The target was UPF0147 protein AYL30_000140, from the TACK group of archaea. Its site was largely helical, with Trp82, Val85 and Val87 lying among polar residues and the acidic Glu20, Asp65 and Glu89.

Target sequence: MSRRKRKIEEYERNIAQAMEILQAISEDTTTPRNIRRAAKNAMDSLQDQSLSHAVRAANAIGILDEISQDPNMPPYTRTRVWNVVSVLENIKD

The starting binder was a nanobody: DVQLVESGGGLVQPGGSLRLSCAASGFTSSGRVDSWFRQAPGKEREFIGAIRLSSGRLYYAVSEKGRFTISRDNSKNTLYLQMNSLRPEDTAVYYCAAHVHFESGGRPVGKDYWGQGTLVTVSS

A model of the two together, with the target as the first chain:
Amino acid sequence: MSRRKRKIEEYERNIAQAMEILQAISEDTTTPRNIRRAAKNAMDSLQDQSLSHAVRAANAIGILDEISQDPNMPPYTRTRVWNVVSVLENIKD
Amino acid sequence: DVQLVESGGGLVQPGGSLRLSCAASGFTSSGRVDSWFRQAPGKEREFIGAIRLSSGRLYYAVSEKGRFTISRDNSKNTLYLQMNSLRPEDTAVYYCAAHVHFESGGRPVGKDYWGQGTLVTVSS
């Protein structure tokens, strides 16, 4: 019970960190529009309160994994996207 | 002290194959993505593909899918790029890179490391 509560709090912290990075990507006008849109879509997925933390994270990772195959994503942006995936990949049911 | 060293570049005829290596040393983080990029003369650096070490998840650029294969030898901490059916437009300097993720002050931090590059020339 106490351990499960700490786990949920950890997941909420990880989602909040991912949201901060994604928001920075979505607001960076030097980043291509399709990548900014993917960041916004991933943020929407993370905020879907009708879903469990694991499902939210998995959906966001799927969006980010797909855009990570774009050969024209700038290296700096690719780093930030991969940071988000690293933060989210530990959220499991 | 982190280091990435590419090798295996050279001259190869069209239709040929080549395997590039990237030896990594000094890394301690498990939150790492190892990748290949290339830069042809007069063009911007282009992503080829990557592997996420934690999951083994592979990423390939759509344009290079099917001809290039990424793999790792974990015992040697070495990343490979197998290139088949090479074409003159594959001529470029090939770079390996490592994206390292860690936490600092409870926040995620990423840092990229780059190798020096190895030249691949595809010409008859």

All structures and outcomes here reflect how a structure prediction model saw the interface, and none was measured in a lab. Numbering is sequential along each chain, not by an antibody scheme, and every change was made in the binder.

Trial 1 made S54T in CDR2 and G106K in CDR3. Ser54 had hydrogen-bonded to target Glu89, and the Gly106 backbone to target Gln17. The variant was predicted to bind far worse than the starting design and had no reliable placement. Lysine may have disfavored a backbone shape open to glycine, though the threonine could also have been responsible.

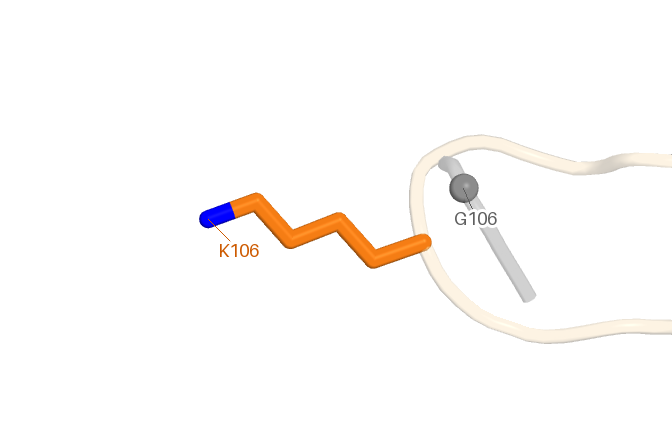
G106K, with no target residue close enough to draw; close-ups show old side chains in gray, new ones in orange and target residues in blue. These views use one predicted model apiece and draw its polar contacts as dashes; a bond that most other predictions lack is treated as absent in the text.

Trial 2 combined V33L, R52G, Y59F and E103S. On the target, Val33 had touched Trp82, Arg52 had met Val85 and Ser86, and Tyr59 had hydrogen-bonded to Asp65; binder Glu103 had no steady partner. This set underperformed badly in silico, leaving the binding mode uncertain. Removing the arginine side chain and the tyrosine hydroxyl plausibly cost CDR2 much of its grip.

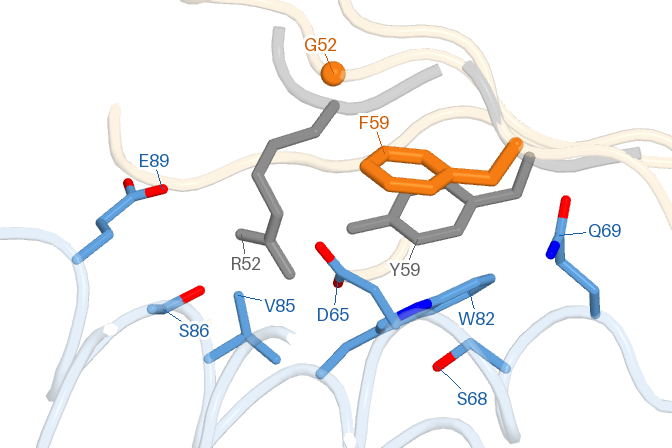
Y59F and R52G, with target Asp65, Trp82, Val85 and Ser86.

Trial 3 introduced P108I and V109Y in CDR3, where Pro108 had rested against target Gln17 and Val87, and Val109 had grazed target Asn83. It was superior by the score and became the running best. Ile108 kept the Val87 contact and made a backbone hydrogen bond to Gln17, while binder Gly106 lost its own. Unlike proline, isoleucine has a backbone NH to donate, which may explain the gain, although Tyr109, still only grazing Asn83, could have contributed.

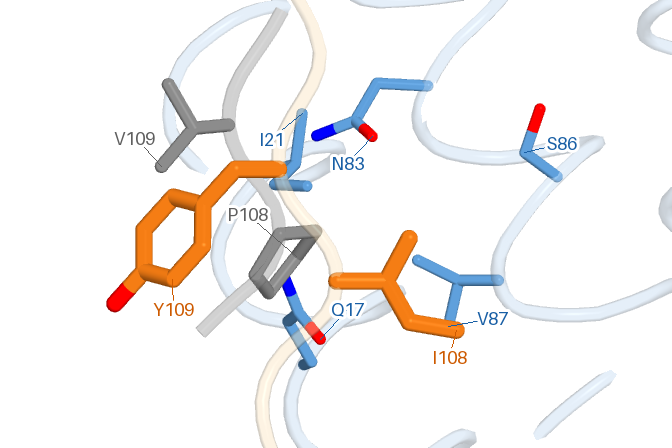
P108I and V109Y, with target Gln17, Asn83 and Val87.

Trial 4 made R52L and Y59N. Arg52 had touched target Val85, hydrogen-bonded to Ser86 and formed a salt bridge with Glu89, while Tyr59 had spanned target Asp65, Ser68, Gln69 and Trp82. The pair was predicted to be very harmful. Leu52 lay against Val85 and Glu89 without polar bonds, and Asn59 reached only Ser68 and the Asp65 backbone. Losing both charge pairing and aromatic surface probably outweighed the contacts gained elsewhere.

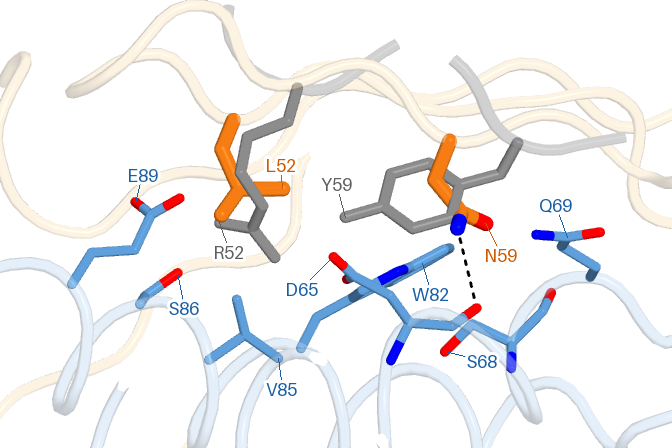
Y59N and R52L, with target Asp65, Ser68, Val85 and Glu89.

Trial 5 joined R52Q, at that same arginine, with H99N, H101L and I108L. His99 had lain against target Thr79 and Trp82, His101 against Ser86, and Ile108 against Val87. The result was far inferior by the score, with no dependable pose. Glutamine cannot form the salt bridge, and asparagine may have covered Trp82 less well.

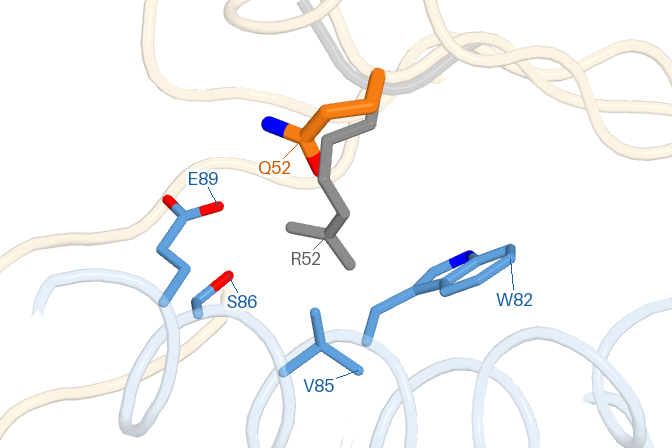
R52Q, with target Trp82, Val85, Ser86 and Glu89.

Trial 6 changed the same CDR3 contact residues through H99R, H101L and I108Y, adding S55N at a serine with no steady partner. Predicted binding was much worse, and no convincing complex emerged. Arginine and tyrosine may have been too bulky to lie against the target helix.

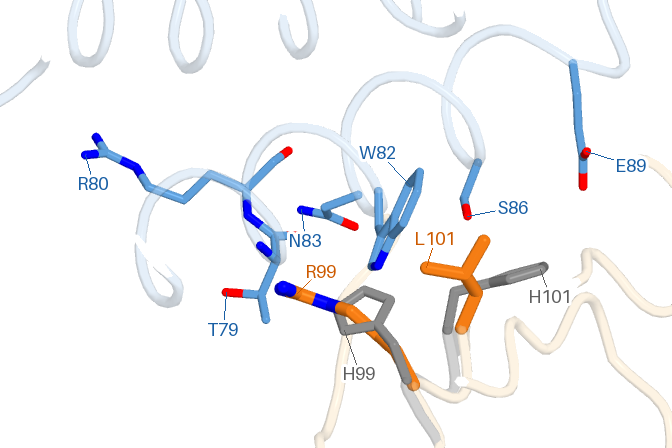
H99R and H101L, with target Thr79, Trp82, Asn83 and Ser86.

Trial 7 brought R52V, L58W, H99E and D112K. Arg52 had paired with target Glu89, Leu58 had brushed target Gln69, and His99 and Asp112 had both met target Thr79. The variant underperformed heavily in silico and could not be placed with confidence. Rearranged charges around Thr79 and the missing arginine were both plausible causes.

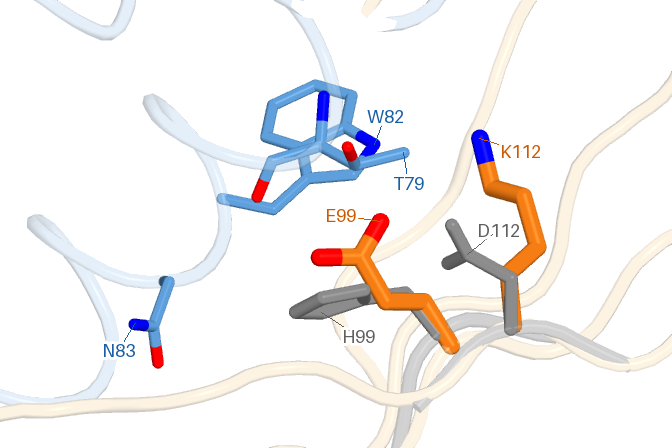
H99E and D112K, with target Thr79, Trp82 and Asn83.

Trial 8 comprised S35Y, A50N, S54H and R107Y. Ser35 and Ala50 had sat at the edge of target Trp82, Ser54 had bonded to target Glu89, and Arg107 had formed a salt bridge with target Glu20. These changes were predicted to be very harmful, and the pose was unresolved. Larger residues may have crowded Trp82, and tyrosine could not replace arginine's charge.

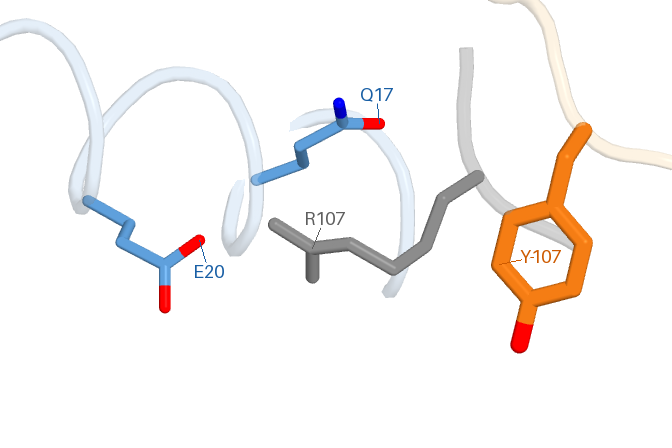
R107Y, with target Gln17 and Glu20.

Trial 9 paired R52K with Y109D. Arg52 had engaged target Val85, Ser86 and Glu89, whereas Tyr109 had only skimmed target Asn83. By the score this was far inferior, and no trustworthy contacts could be read. Lysine keeps the charge but lacks arginine's broad hydrogen-bonding group, which may have mattered, as may adding aspartate near an acidic site.

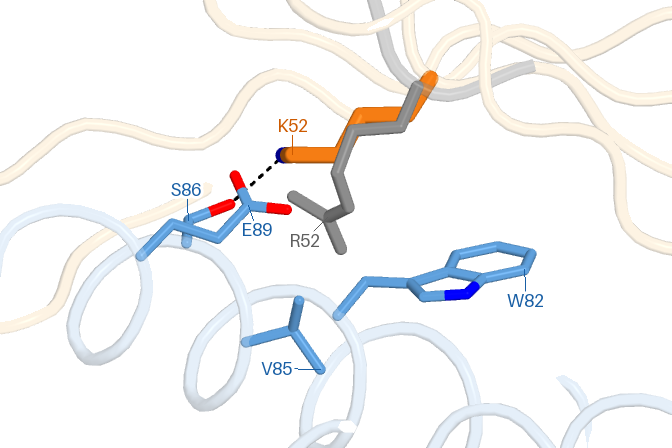
R52K, with target Trp82, Val85, Ser86 and Glu89.

Trial 10 made H101P and K111I in CDR3. His101 had touched and hydrogen-bonded to target Ser86, and Lys111 had no steady contact. The variant outperformed the running best in silico and replaced it. Pro101 still rested on Ser86, Ile111 found no partner, and binder Arg52 lost its Ser86 hydrogen bond. The contacts did not explain the gain; proline perhaps stiffened the loop.

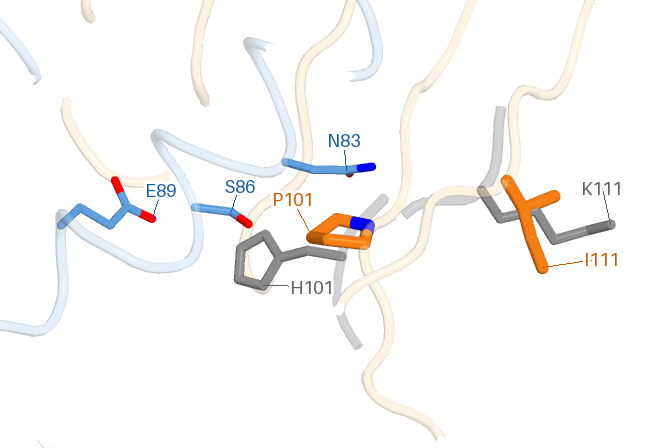
H101P and K111I, with target Asn83, Ser86 and Glu89.

Trial 11 introduced V33W and D112T, at residues that had leaned on target Trp82 and Thr79, respectively. It was predicted to bind worse. Trp33 reached Val85 as well as Trp82, but Thr112 hardly met Thr79, and binder Tyr59 lost its packing with target Gln69 and Trp82. The large indole may have gained surface at the tyrosine's expense.

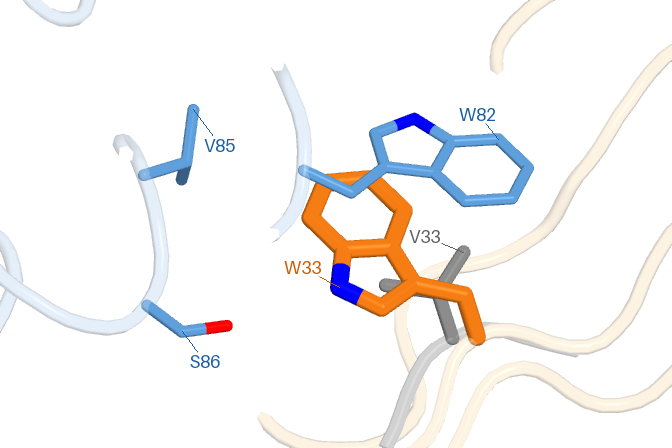
V33W, with target Trp82, Val85 and Ser86.

Trial 12 combined R57H, L58S, R107H and G110Q. The arginines had formed salt bridges with target Asp65 and Glu20, while Leu58 and Gly110 had brushed target Gln69 and Asn83. The design underperformed by a wide margin in silico, with no settled pose. Histidine, shorter and mostly neutral, probably could not sustain those bridges.

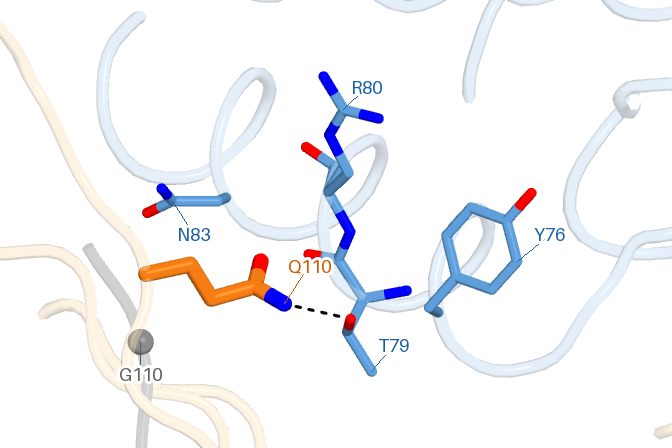
G110Q, with target Tyr76, Thr79, Arg80 and Asn83.

Trial 13 made V33L, at the valine touching target Trp82, and R107K, at the arginine paired with target Glu20. Though conservative, the two together were predicted to be very harmful, and the placement became uncertain. Exact shape or reach seemed to matter at one or both positions.

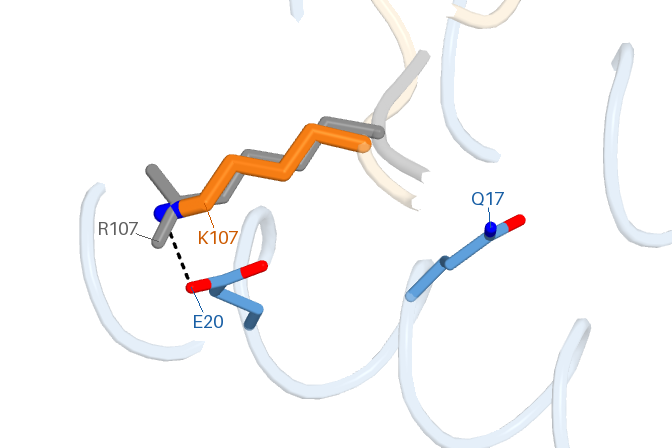
R107K, with target Gln17 and Glu20.

Trial 14 brought V33I, R52K, R57K and L58I. On the target, Val33 had met Trp82, the arginines had paired with Glu89 and Asp65, and Leu58 had grazed Gln69. The variant was far inferior by the score. Its pose shifted: Ile33 and Lys57 kept their partners, but Lys52 made only glancing contacts and binder Tyr59 lost much of its packing. This suggested that Arg52 helped hold CDR2 in position.

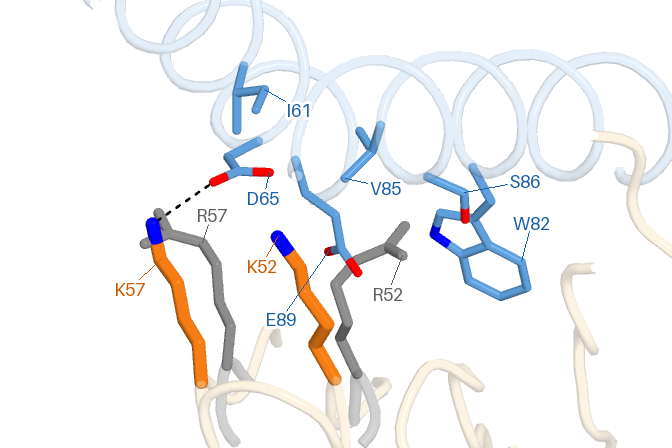
R52K and R57K, with target Ile61, Asp65, Val85 and Glu89.

Trial 15 changed both of those salt-bridging arginines through R52G and R57K, with Y109M and G110R at residues that had skimmed target Asn83. It was predicted to bind far worse and gave no credible complex. Removing the Arg52 side chain was a likely cause, though arginine at 110 might also have crowded the helix.

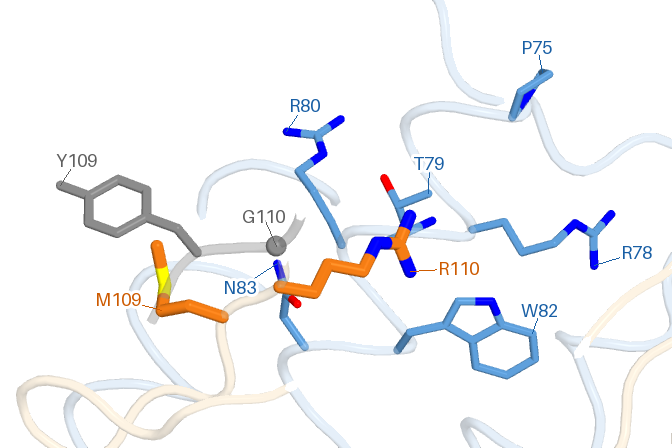
G110R and Y109M, with target Thr79, Arg80, Trp82 and Asn83.

Trial 16 comprised G31S, R57K, E103Y and S104Y. Gly31 had brushed target Glu89, Arg57 had paired with target Asp65, and Glu103 and Ser104 had lacked steady partners. The set was predicted to be helpful and became the running best. Lys57 touched Asp65 without a salt bridge, Ser31 grazed target Ser86, Tyr103 grazed target Ser86 and Val87, and Tyr104 stayed unengaged. Binder Arg52 regained its Ser86 hydrogen bond. Removing a negative charge near an acidic site may have helped, but no single change could be credited.

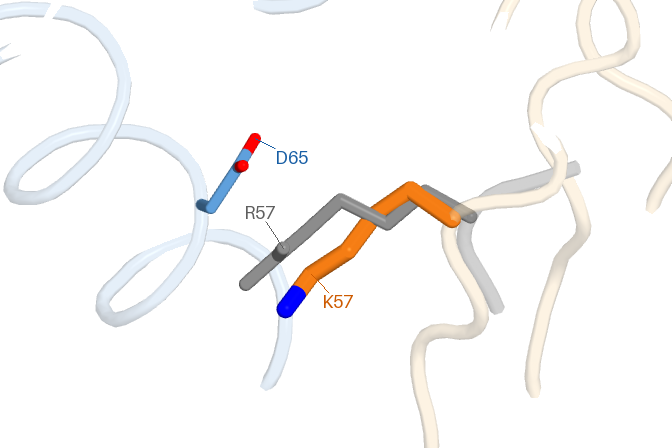
R57K, with target Asp65.

Trial 17 made P101A and Y109F. Pro101 had rested on target Ser86, and Tyr109 had lightly touched target Asn83. The pair underperformed in silico. Ala101 only brushed Asn83 and Ser86, and Phe109 stayed marginal, although binder Ile108 gained contact with Ser86. Losing proline's packing or rigidity was a plausible reason.

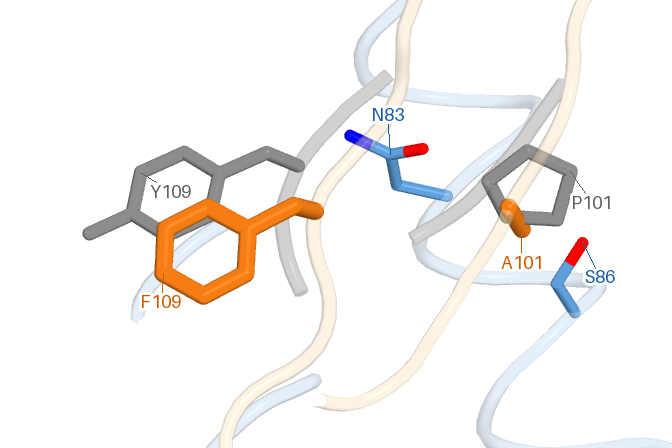
P101A and Y109F, with target Asn83 and Ser86.

The overall best came from trial 16 and was predicted to bind far better than the start, with a confidently modelled interface. It carried G31S, R57K, H101P, E103Y, S104Y, P108I, V109Y and K111I.

Final sequence: DVQLVESGGGLVQPGGSLRLSCAASGFTSSSRVDSWFRQAPGKEREFIGAIRLSSGKLYYAVSEKGRFTISRDNSKNTLYLQMNSLRPEDTAVYYCAAHVPFYYGGRIYGIDYWGQGTLVTVSS

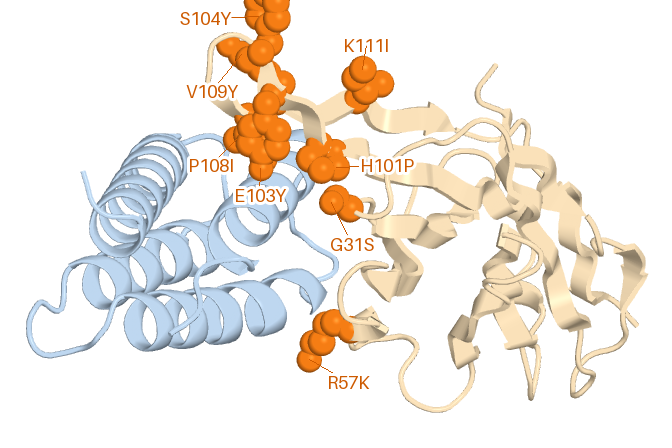
The whole final complex, with the target pale blue, the binder pale orange and side chains that differ from the start as orange spheres.

The predictions favored a binder that surrounded target Trp82 with compact Val33 and Ala50 and the rings of Tyr59 and His99. In CDR2 they favored arginine at 52 against target Val85 and Ser86, serine at 54 bonding to target Glu89, and tyrosine at 59 bonding to target Asp65, while 57 accepted arginine or lysine. In CDR3 they favored proline at 101 on target Ser86, arginine at 107 opposite target Glu20, and isoleucine at 108, offering a hydrophobic side chain to target Val87 and its backbone to target Gln17.

They disfavored replacing binder Arg52, Tyr59, His99 or Arg107, even with similar residues, and adding bulk around target Trp82. Because changes always came in groups, these preferences remained inferences, but every predicted gain included CDR3 changes and left those central residues intact.